Scientist: What are we starting from?

The target is the PINc nucleotide binding protein from Thermogladius calderae: MLPSYRFDFYTTSICVGEVKDQENREALLKAVDLGLVKVVEPGSEYLRKATDAARIVGELSKVSEADLSVIALALKLSQETRVVVLTDDYSVQNVLYQLGIGFKPVRTSGIKSAFKYREYCPTCGYVPGRPGEKVCPVCGSPIVRVRVS

The starting design is a 93-residue minibinder: KKKKKKKEEEEEEFIEELIDLAIEIAQEFKDLFEKLGIFFGGNFFMNGEITLPNGITVNLLFYYSKKGKGKFIFVIYFKLTEEERRRRRRLLQ

Here is the predicted structure of the unmutated complex.
């Protein structure tokens, strides 16, 4: 028996909000209105859990809000389905490991052991509070990561 | 019980085979999904329902991030129906 495929297009409110070009945004919203693209949400509980996991393992500065929304959706799905996440991004893999979600690499070897990091500004001691925060908002120095386990 | 433990190991191996097959199929669509993600300006999802050659259906959620050099996240998810689980158990006996 040959495989068969059926594809639907999905997005999240976060991803819609990242479309800056007015024409593209209007086209996306029209596609949503017509049912060609479906908006799905992970929910605030799962987004919070994914964000907390990224903070605990010191990957918060390395992942975007959109990355976390996908991780949160995977976590939500894992409550009722078997889930495996494919990614070559080590920071995403670390977060998935912390959450107990199965993952595999696509092109590279995955992590063998999860490492934990401490994220901070070496100049003033600021600790990142938002996803993707690579520059200290207090003093402008780069946020650094130091392995702690 | 020894017989139950062996069945659990065989079921897990079967699930891993399903995942490996789904991965192979997802990789065939990687270039298409990347082009769609670029067309929509990045940070785009696409969900697929894939019926494998053995008749089992798995779902694939593709995510493309524009950040950096481009990042792919594939979420493979599925739930075996009770009929599919019973059929698999009979074949193992």
């Amino acid at each position: 028996m040959l495989p068969s495929y059926r594809f639907d297009f999905y997005t999240t409110s976060i991803c819609v909000g990242e479309v800056k070009d007015q024409e593209n945004r209007e086209a996306l919203l029209k596609a949503v209105d017509l049912g060609l693209v479906k908006v799905v949400e992970p929910g605030s509980e799962y987004l919070r859990k994914a964000t907390d996991a990224a903070r605990i393992v010191g990957e918060l500065s390395k992942v975007s809000e959109a990355d976390l929304s996908v991780i949160a959706l995977a976590l939500k799905l894992s409550q009722e389905t078997r889930v495996v996440v494919l990614t070559d991004d080590y920071s995403v893999q670390n977060v998935l490991y912390q959450l107990g979600i199965g993952f595999k690499p696509v092109r590279t070897s995955g992590i063998k052991s999860a490492f934990k990091y401490r994220e901070y500004c070496p100049t003033c001691g600021y600790v990142p509070g938002r996803p993707g925060e690579k520059v200290c908002p207090v003093c402008g120095s780069p946020i650094v990561r130091v392995r702690v386990s | 019980k020894k017989k139950k433990k062996k069945k659990e190991e065989e079921e897990e191996e079967f699930i891993e085979e399903l995942i490996d097959l789904a991965i192979e199929i997802a990789q065939e669509f990687k270039d298409l999904f990347e082009k769609l993600g670029i067309f929509f300006g990045g940070n785009f999802f696409m969900n697929g329902e894939i019926t494998l050659p053995n008749g089992i259906t798995v779902n694939l959620l593709f995510y493309y991030s524009k950040k950096g050099k481009g990042k792919f996240i594939f979420v493979i998810y599925f739930k075996l129906t009770e009929e599919e689980r019973r059929r698999r158990r009979r074949l193992l006996q």

Colleague: The binder's first strand pairs with the target's strand from S4 to Y10, and its third with the strand from R82 to L86. Side chains from its sheet meet the target helix bearing V70, A74 and L77, while its first helix covers target Y5, F7, V84 and L86. Plausible as they may be, all these structures and binding effects are computed, not measured.

Scientist: Suppose Q27K and L36V are introduced into the binder. What happens?

Colleague: Predicted binding changes little. On the first helix, lysine 27 rests against target V106, which glutamine only grazes, and valine 36 meets target F9 as leucine does. We keep the starting design.

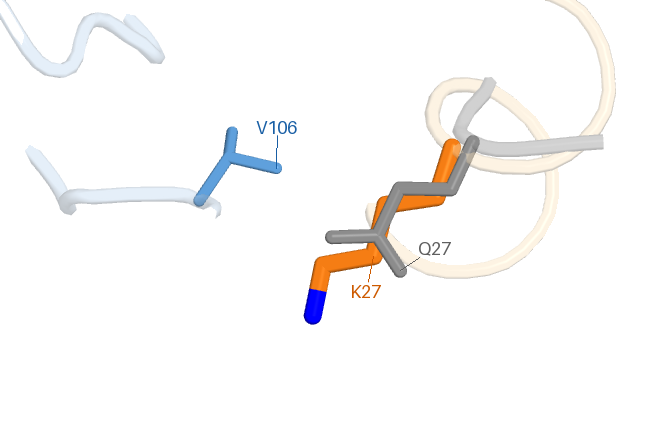
Q27K beside target V106, with the old side chain gray, the new one orange and target residues blue. Each close-up shows one of several predicted models, with close polar atoms joined by dashes; only those that persist from model to model count as bonds in the text.

Scientist: Are G48L and F72I likely to make it stickier?

Colleague: Yes, likely stickier. Glycine 48, in the first strand, hardly reaches the target, whereas leucine lies against target Y5 and F7. Position 72, in the third strand, keeps its backbone hydrogen bond to target T87. Covering the aromatic rings may help, but neither edit appears alone, so the credit is uncertain. Both carry forward in the best design so far.

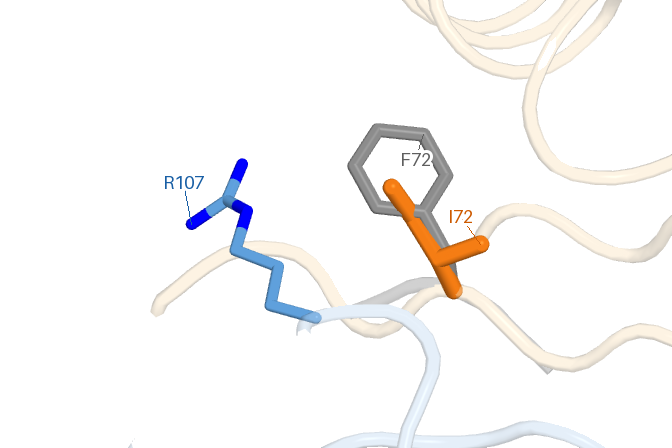
F72I near target R107.

Scientist: Consider E34D. Does it raise, lower or preserve binding?

Colleague: It lowers predicted binding. Neither acid at this helix position touches the target steadily, so direct contacts don't explain it. Aspartate suits helices less well, which might account for binder Q27 and K30 losing hold of target V106.

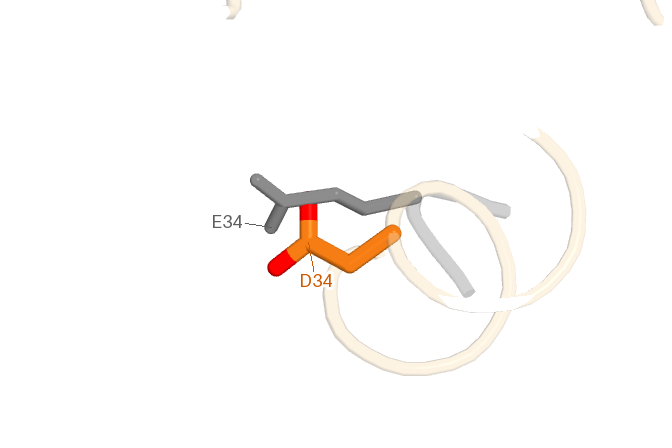
E34D, with the old binder laid onto the new pose and no target residue close enough to draw.

Scientist: What is the impact of K30T with I72H?

Colleague: Computed binding strength decreases. Threonine 30 removes a positive charge near target R107 and touches that residue, but gives up lysine's contact with V106. Histidine 72 loses the backbone hydrogen bond to target T87. Either edit could be responsible.

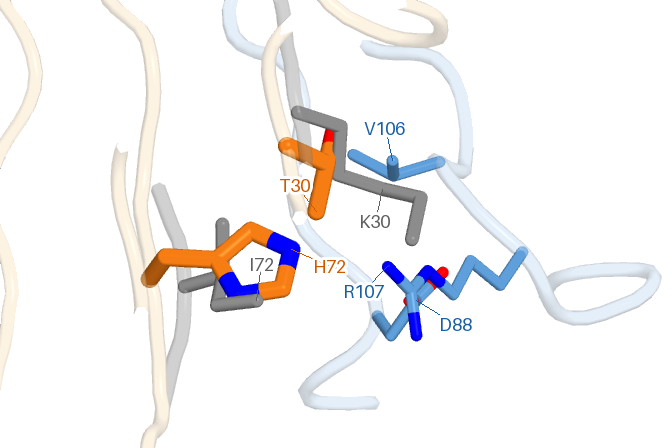
K30T and I72H with target D88, V106 and R107.

Scientist: Should V75N be avoided?

Colleague: Yes, predicted binding drops sharply. Valine, in the third strand, sits against target A74. Asparagine only brushes that residue and nearby V70, V84 and V85. A polar amide probably fits poorly in such greasy surroundings.

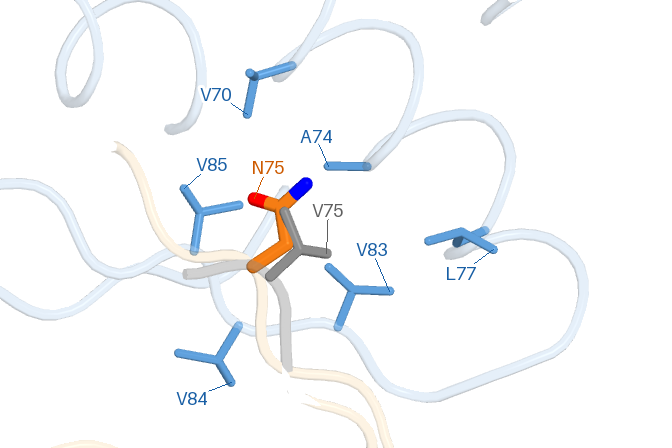
V75N among target V70, A74, L77, V83, V84 and V85.

Scientist: After Y77D, does binding go down?

Colleague: Yes, it is predicted to fall a long way. Further along that strand, the tyrosine leans on target L77. Aspartate trades this for a hydrogen bond to target T81, apparently poor compensation for losing a ring against a hydrophobic side chain.

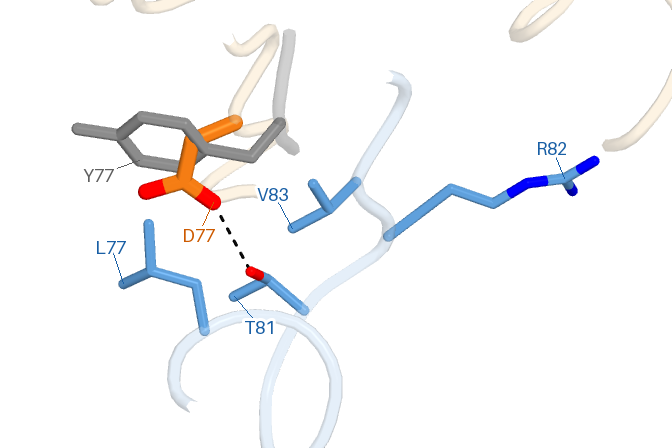
Y77D with target L77, T81, R82 and V83.

Scientist: Suppose we take F45L. What happens to binding?

Colleague: It likely improves. In the first strand, phenylalanine touches target Y10, T12, C15, V70 and L73. Leucine keeps the backbone pairing with Y10 and nestles against Y10 and T11. That shorter reach doesn't itself explain the gain, though binder Y63 and K67 make new contacts with target D67 and K62, respectively, so the smaller residue may let the surfaces settle together. F45L joins the best design so far.

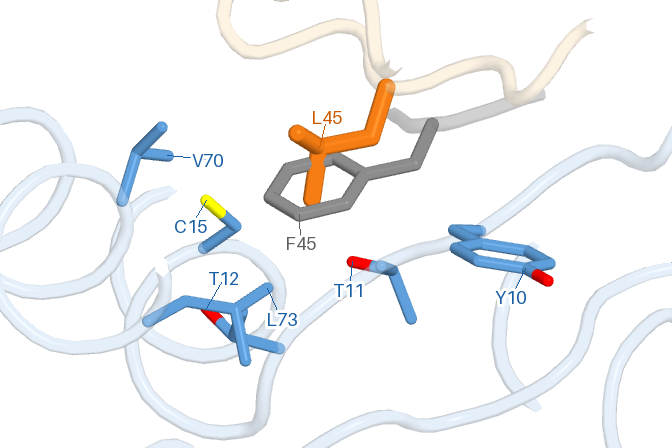
F45L with target Y10, T11, T12, C15, V70 and L73.

Scientist: Is Y77Q likely to make the binder stickier?

Colleague: No, likely far less sticky. Glutamine still reaches target L77 and also touches T81, so merely touching L77 seems insufficient. Taken with the aspartate mutant, this suggests the site wants tyrosine's broad aromatic surface.

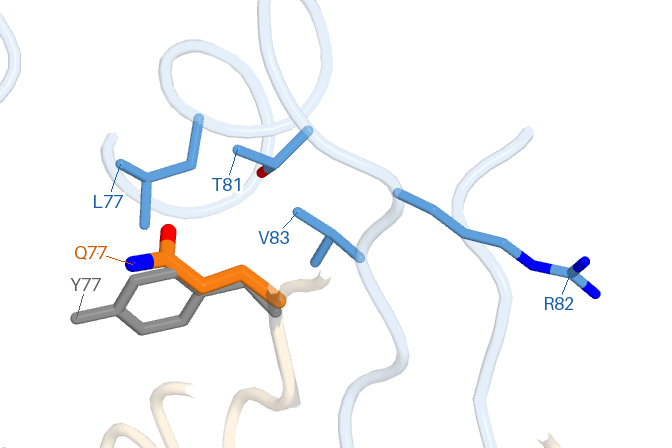
Y77Q with target L77, T81, R82 and V83.

Scientist: Consider F33H. Does it raise, lower or preserve binding?

Colleague: It lowers it in the predictions. Phenylalanine reaches from the first helix to target F7, while histidine finds no lasting partner. Its smaller, more polar ring probably covers that aromatic patch less well.

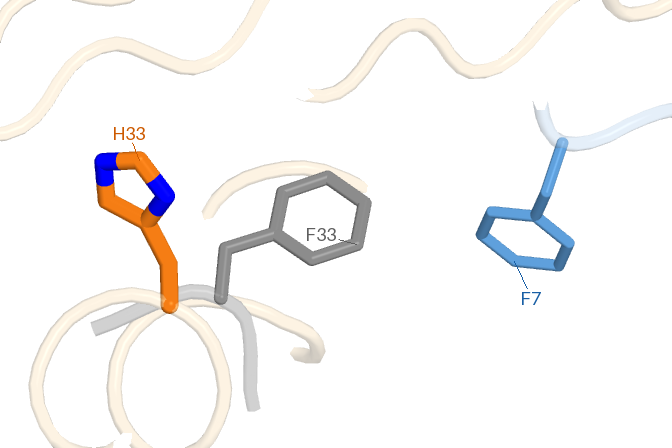
F33H beside target F7.

Scientist: What impact does M46H have?

Colleague: Predicted binding strength decreases. Methionine, in the first strand, spans target F7 and F9, but histidine holds only F9. A flexible, nonpolar chain seems better suited to bridging those rings.

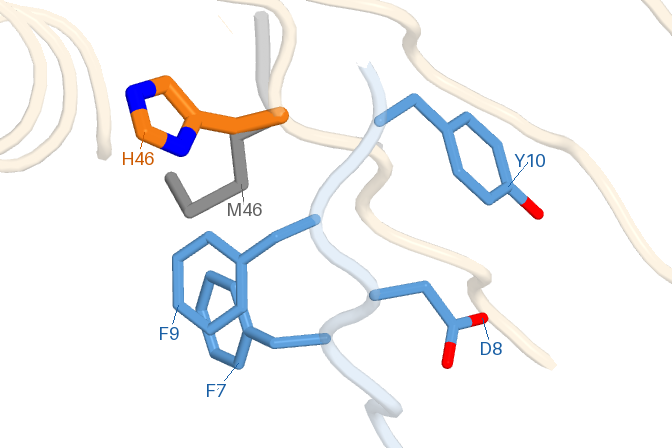
M46H with target F7, D8, F9 and Y10.

Scientist: Should K71Q with V75F be avoided?

Colleague: Yes, modelled binding drops. Lysine 71, in a loop, forms a salt bridge with target D67 and a hydrogen bond to the K62 backbone, and glutamine loses both. Phenylalanine 75 keeps target A74 and adds V70 and V85, yet neighboring binder I72 loses its hydrogen bond to target T87. Lost charge pairing, crowding or both could be the cause.

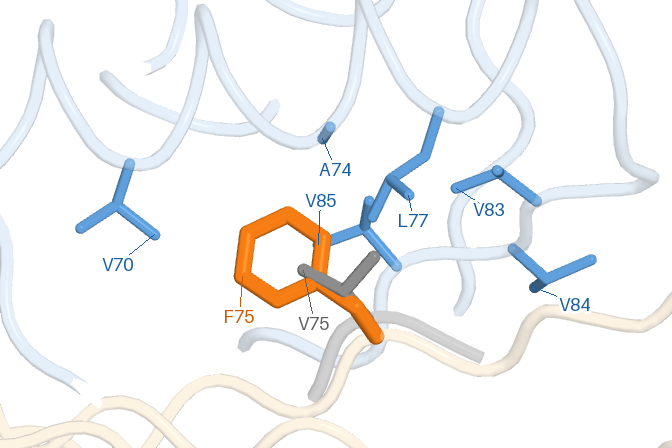
V75F among target V70, A74, L77, V83, V84 and V85.

Scientist: After F44Y, does binding go down?

Colleague: No, it is expected to stay about level. This first-strand phenylalanine lies against target F9, while tyrosine only skims Y10, so that F9 contact seems dispensable. The best design so far retains phenylalanine.

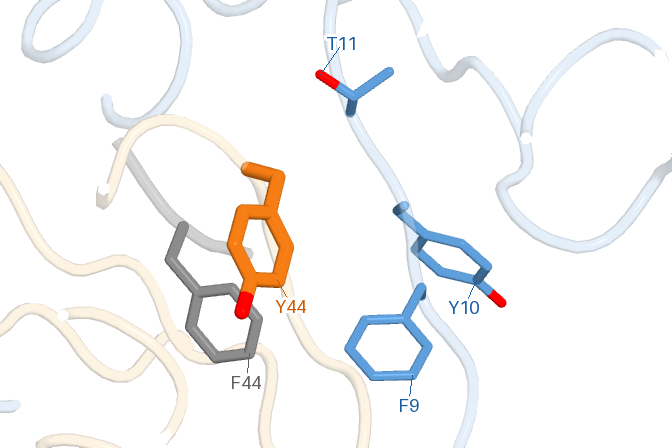
F44Y with target F9, Y10 and T11.

Scientist: Suppose the edit is M46K. What happens?

Colleague: Binding probably weakens. Like histidine, lysine keeps target F9 and loses F7. It is flexible like methionine, but its charged tip presumably suits this nonpolar patch less well.

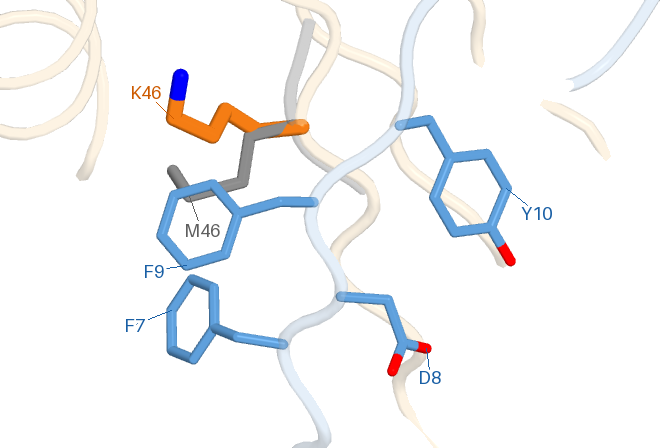
M46K with target F7, D8, F9 and Y10.

Scientist: Is E49R likely to make the binder stickier?

Colleague: Yes, likely stickier. Both residues pair through the first strand's backbone with target R6, but arginine puts a like charge beside it, so local contacts don't explain the gain. Binder E16 regains a salt bridge with target K104, though it does so in several weaker mutants too. E49R enters the best design so far.

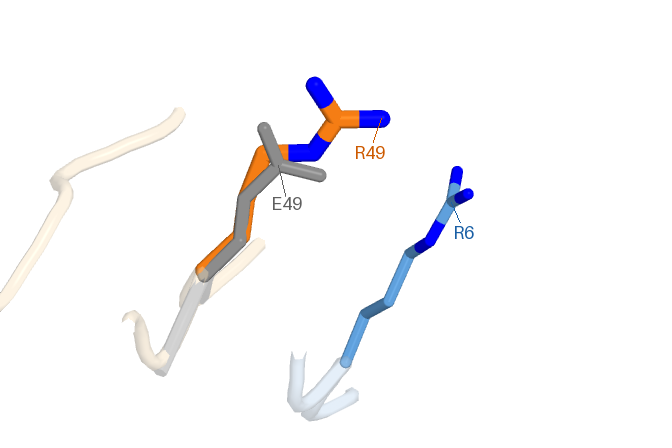
E49R beside target R6.

Scientist: Consider I19R. Does it raise, lower or preserve binding?

Colleague: It greatly lowers predicted binding. Isoleucine, on the first helix, rests on target V84. Arginine instead reaches L86 and K104 and hydrogen-bonds to the backbone of P105 and V106. Meanwhile, binder E12 and I15 leave target R82, and binder I23 leaves L86. The long, charged side chain appears to displace the helix, outweighing its new bonds.

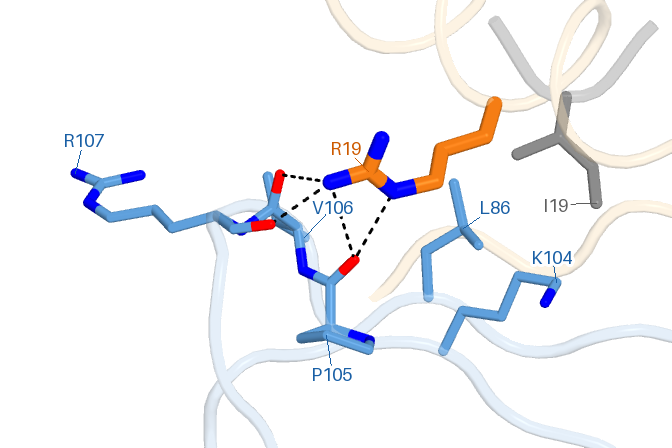
I19R with target L86, K104, P105, V106 and R107, with the old binder laid onto the new pose.

Scientist: What is the impact of M46R?

Colleague: Computed binding strength decreases steeply. Arginine also holds target F9 without F7, and binder F44 loses F9 as well. Every polar replacement here gives up F7, which suggests methionine's nonpolar bridge matters.

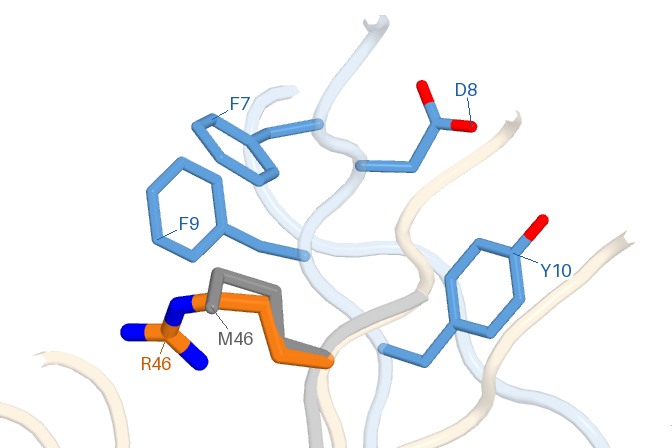
M46R with target F7, D8, F9 and Y10.

Scientist: Which design comes out best overall?

Colleague: The one carrying F45L, G48L, E49R and F72I. It is predicted to bind far better than the start, with a confidently modelled interface.

Its sequence is: KKKKKKKEEEEEEFIEELIDLAIEIAQEFKDLFEKLGIFFGGNFLMNLRITLPNGITVNLLFYYSKKGKGKIIFVIYFKLTEEERRRRRRLLQ

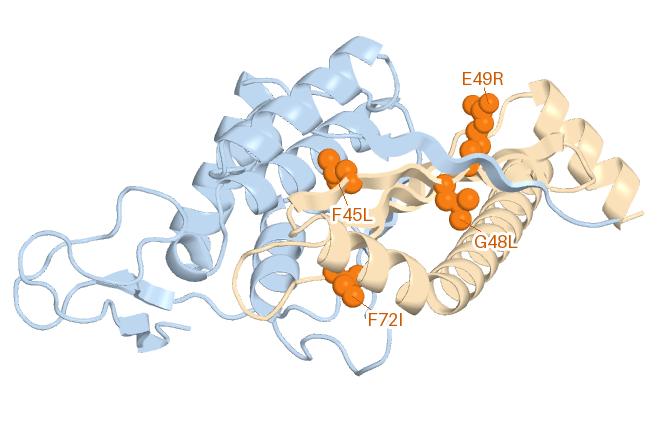
The whole final complex, with the target pale blue, the binder pale orange and side chains that differ from the start as orange spheres.

Scientist: So what does this target want from a binder?

Colleague: The predictions favor backbone pairing along both target strands, supported by nonpolar side chains. Binder F33 and M46 cover target F7, with M46 also reaching F9, and L48 adds cover on Y5 and F7, though its own benefit is untested. On the other side, they favor compact hydrophobic residues at binder 19 and 75, against target V84 and A74, and tyrosine at 77, against target L77.

Leucine is preferred to phenylalanine at binder 45, and arginine to glutamate at 49, for less clear reasons. Lysine 71 may be worth keeping for its salt bridge to target D67. Above all, the predictions favor avoiding charged or strongly polar replacements at binder 19, 33, 46, 75 and 77, even when these offer new hydrogen bonds.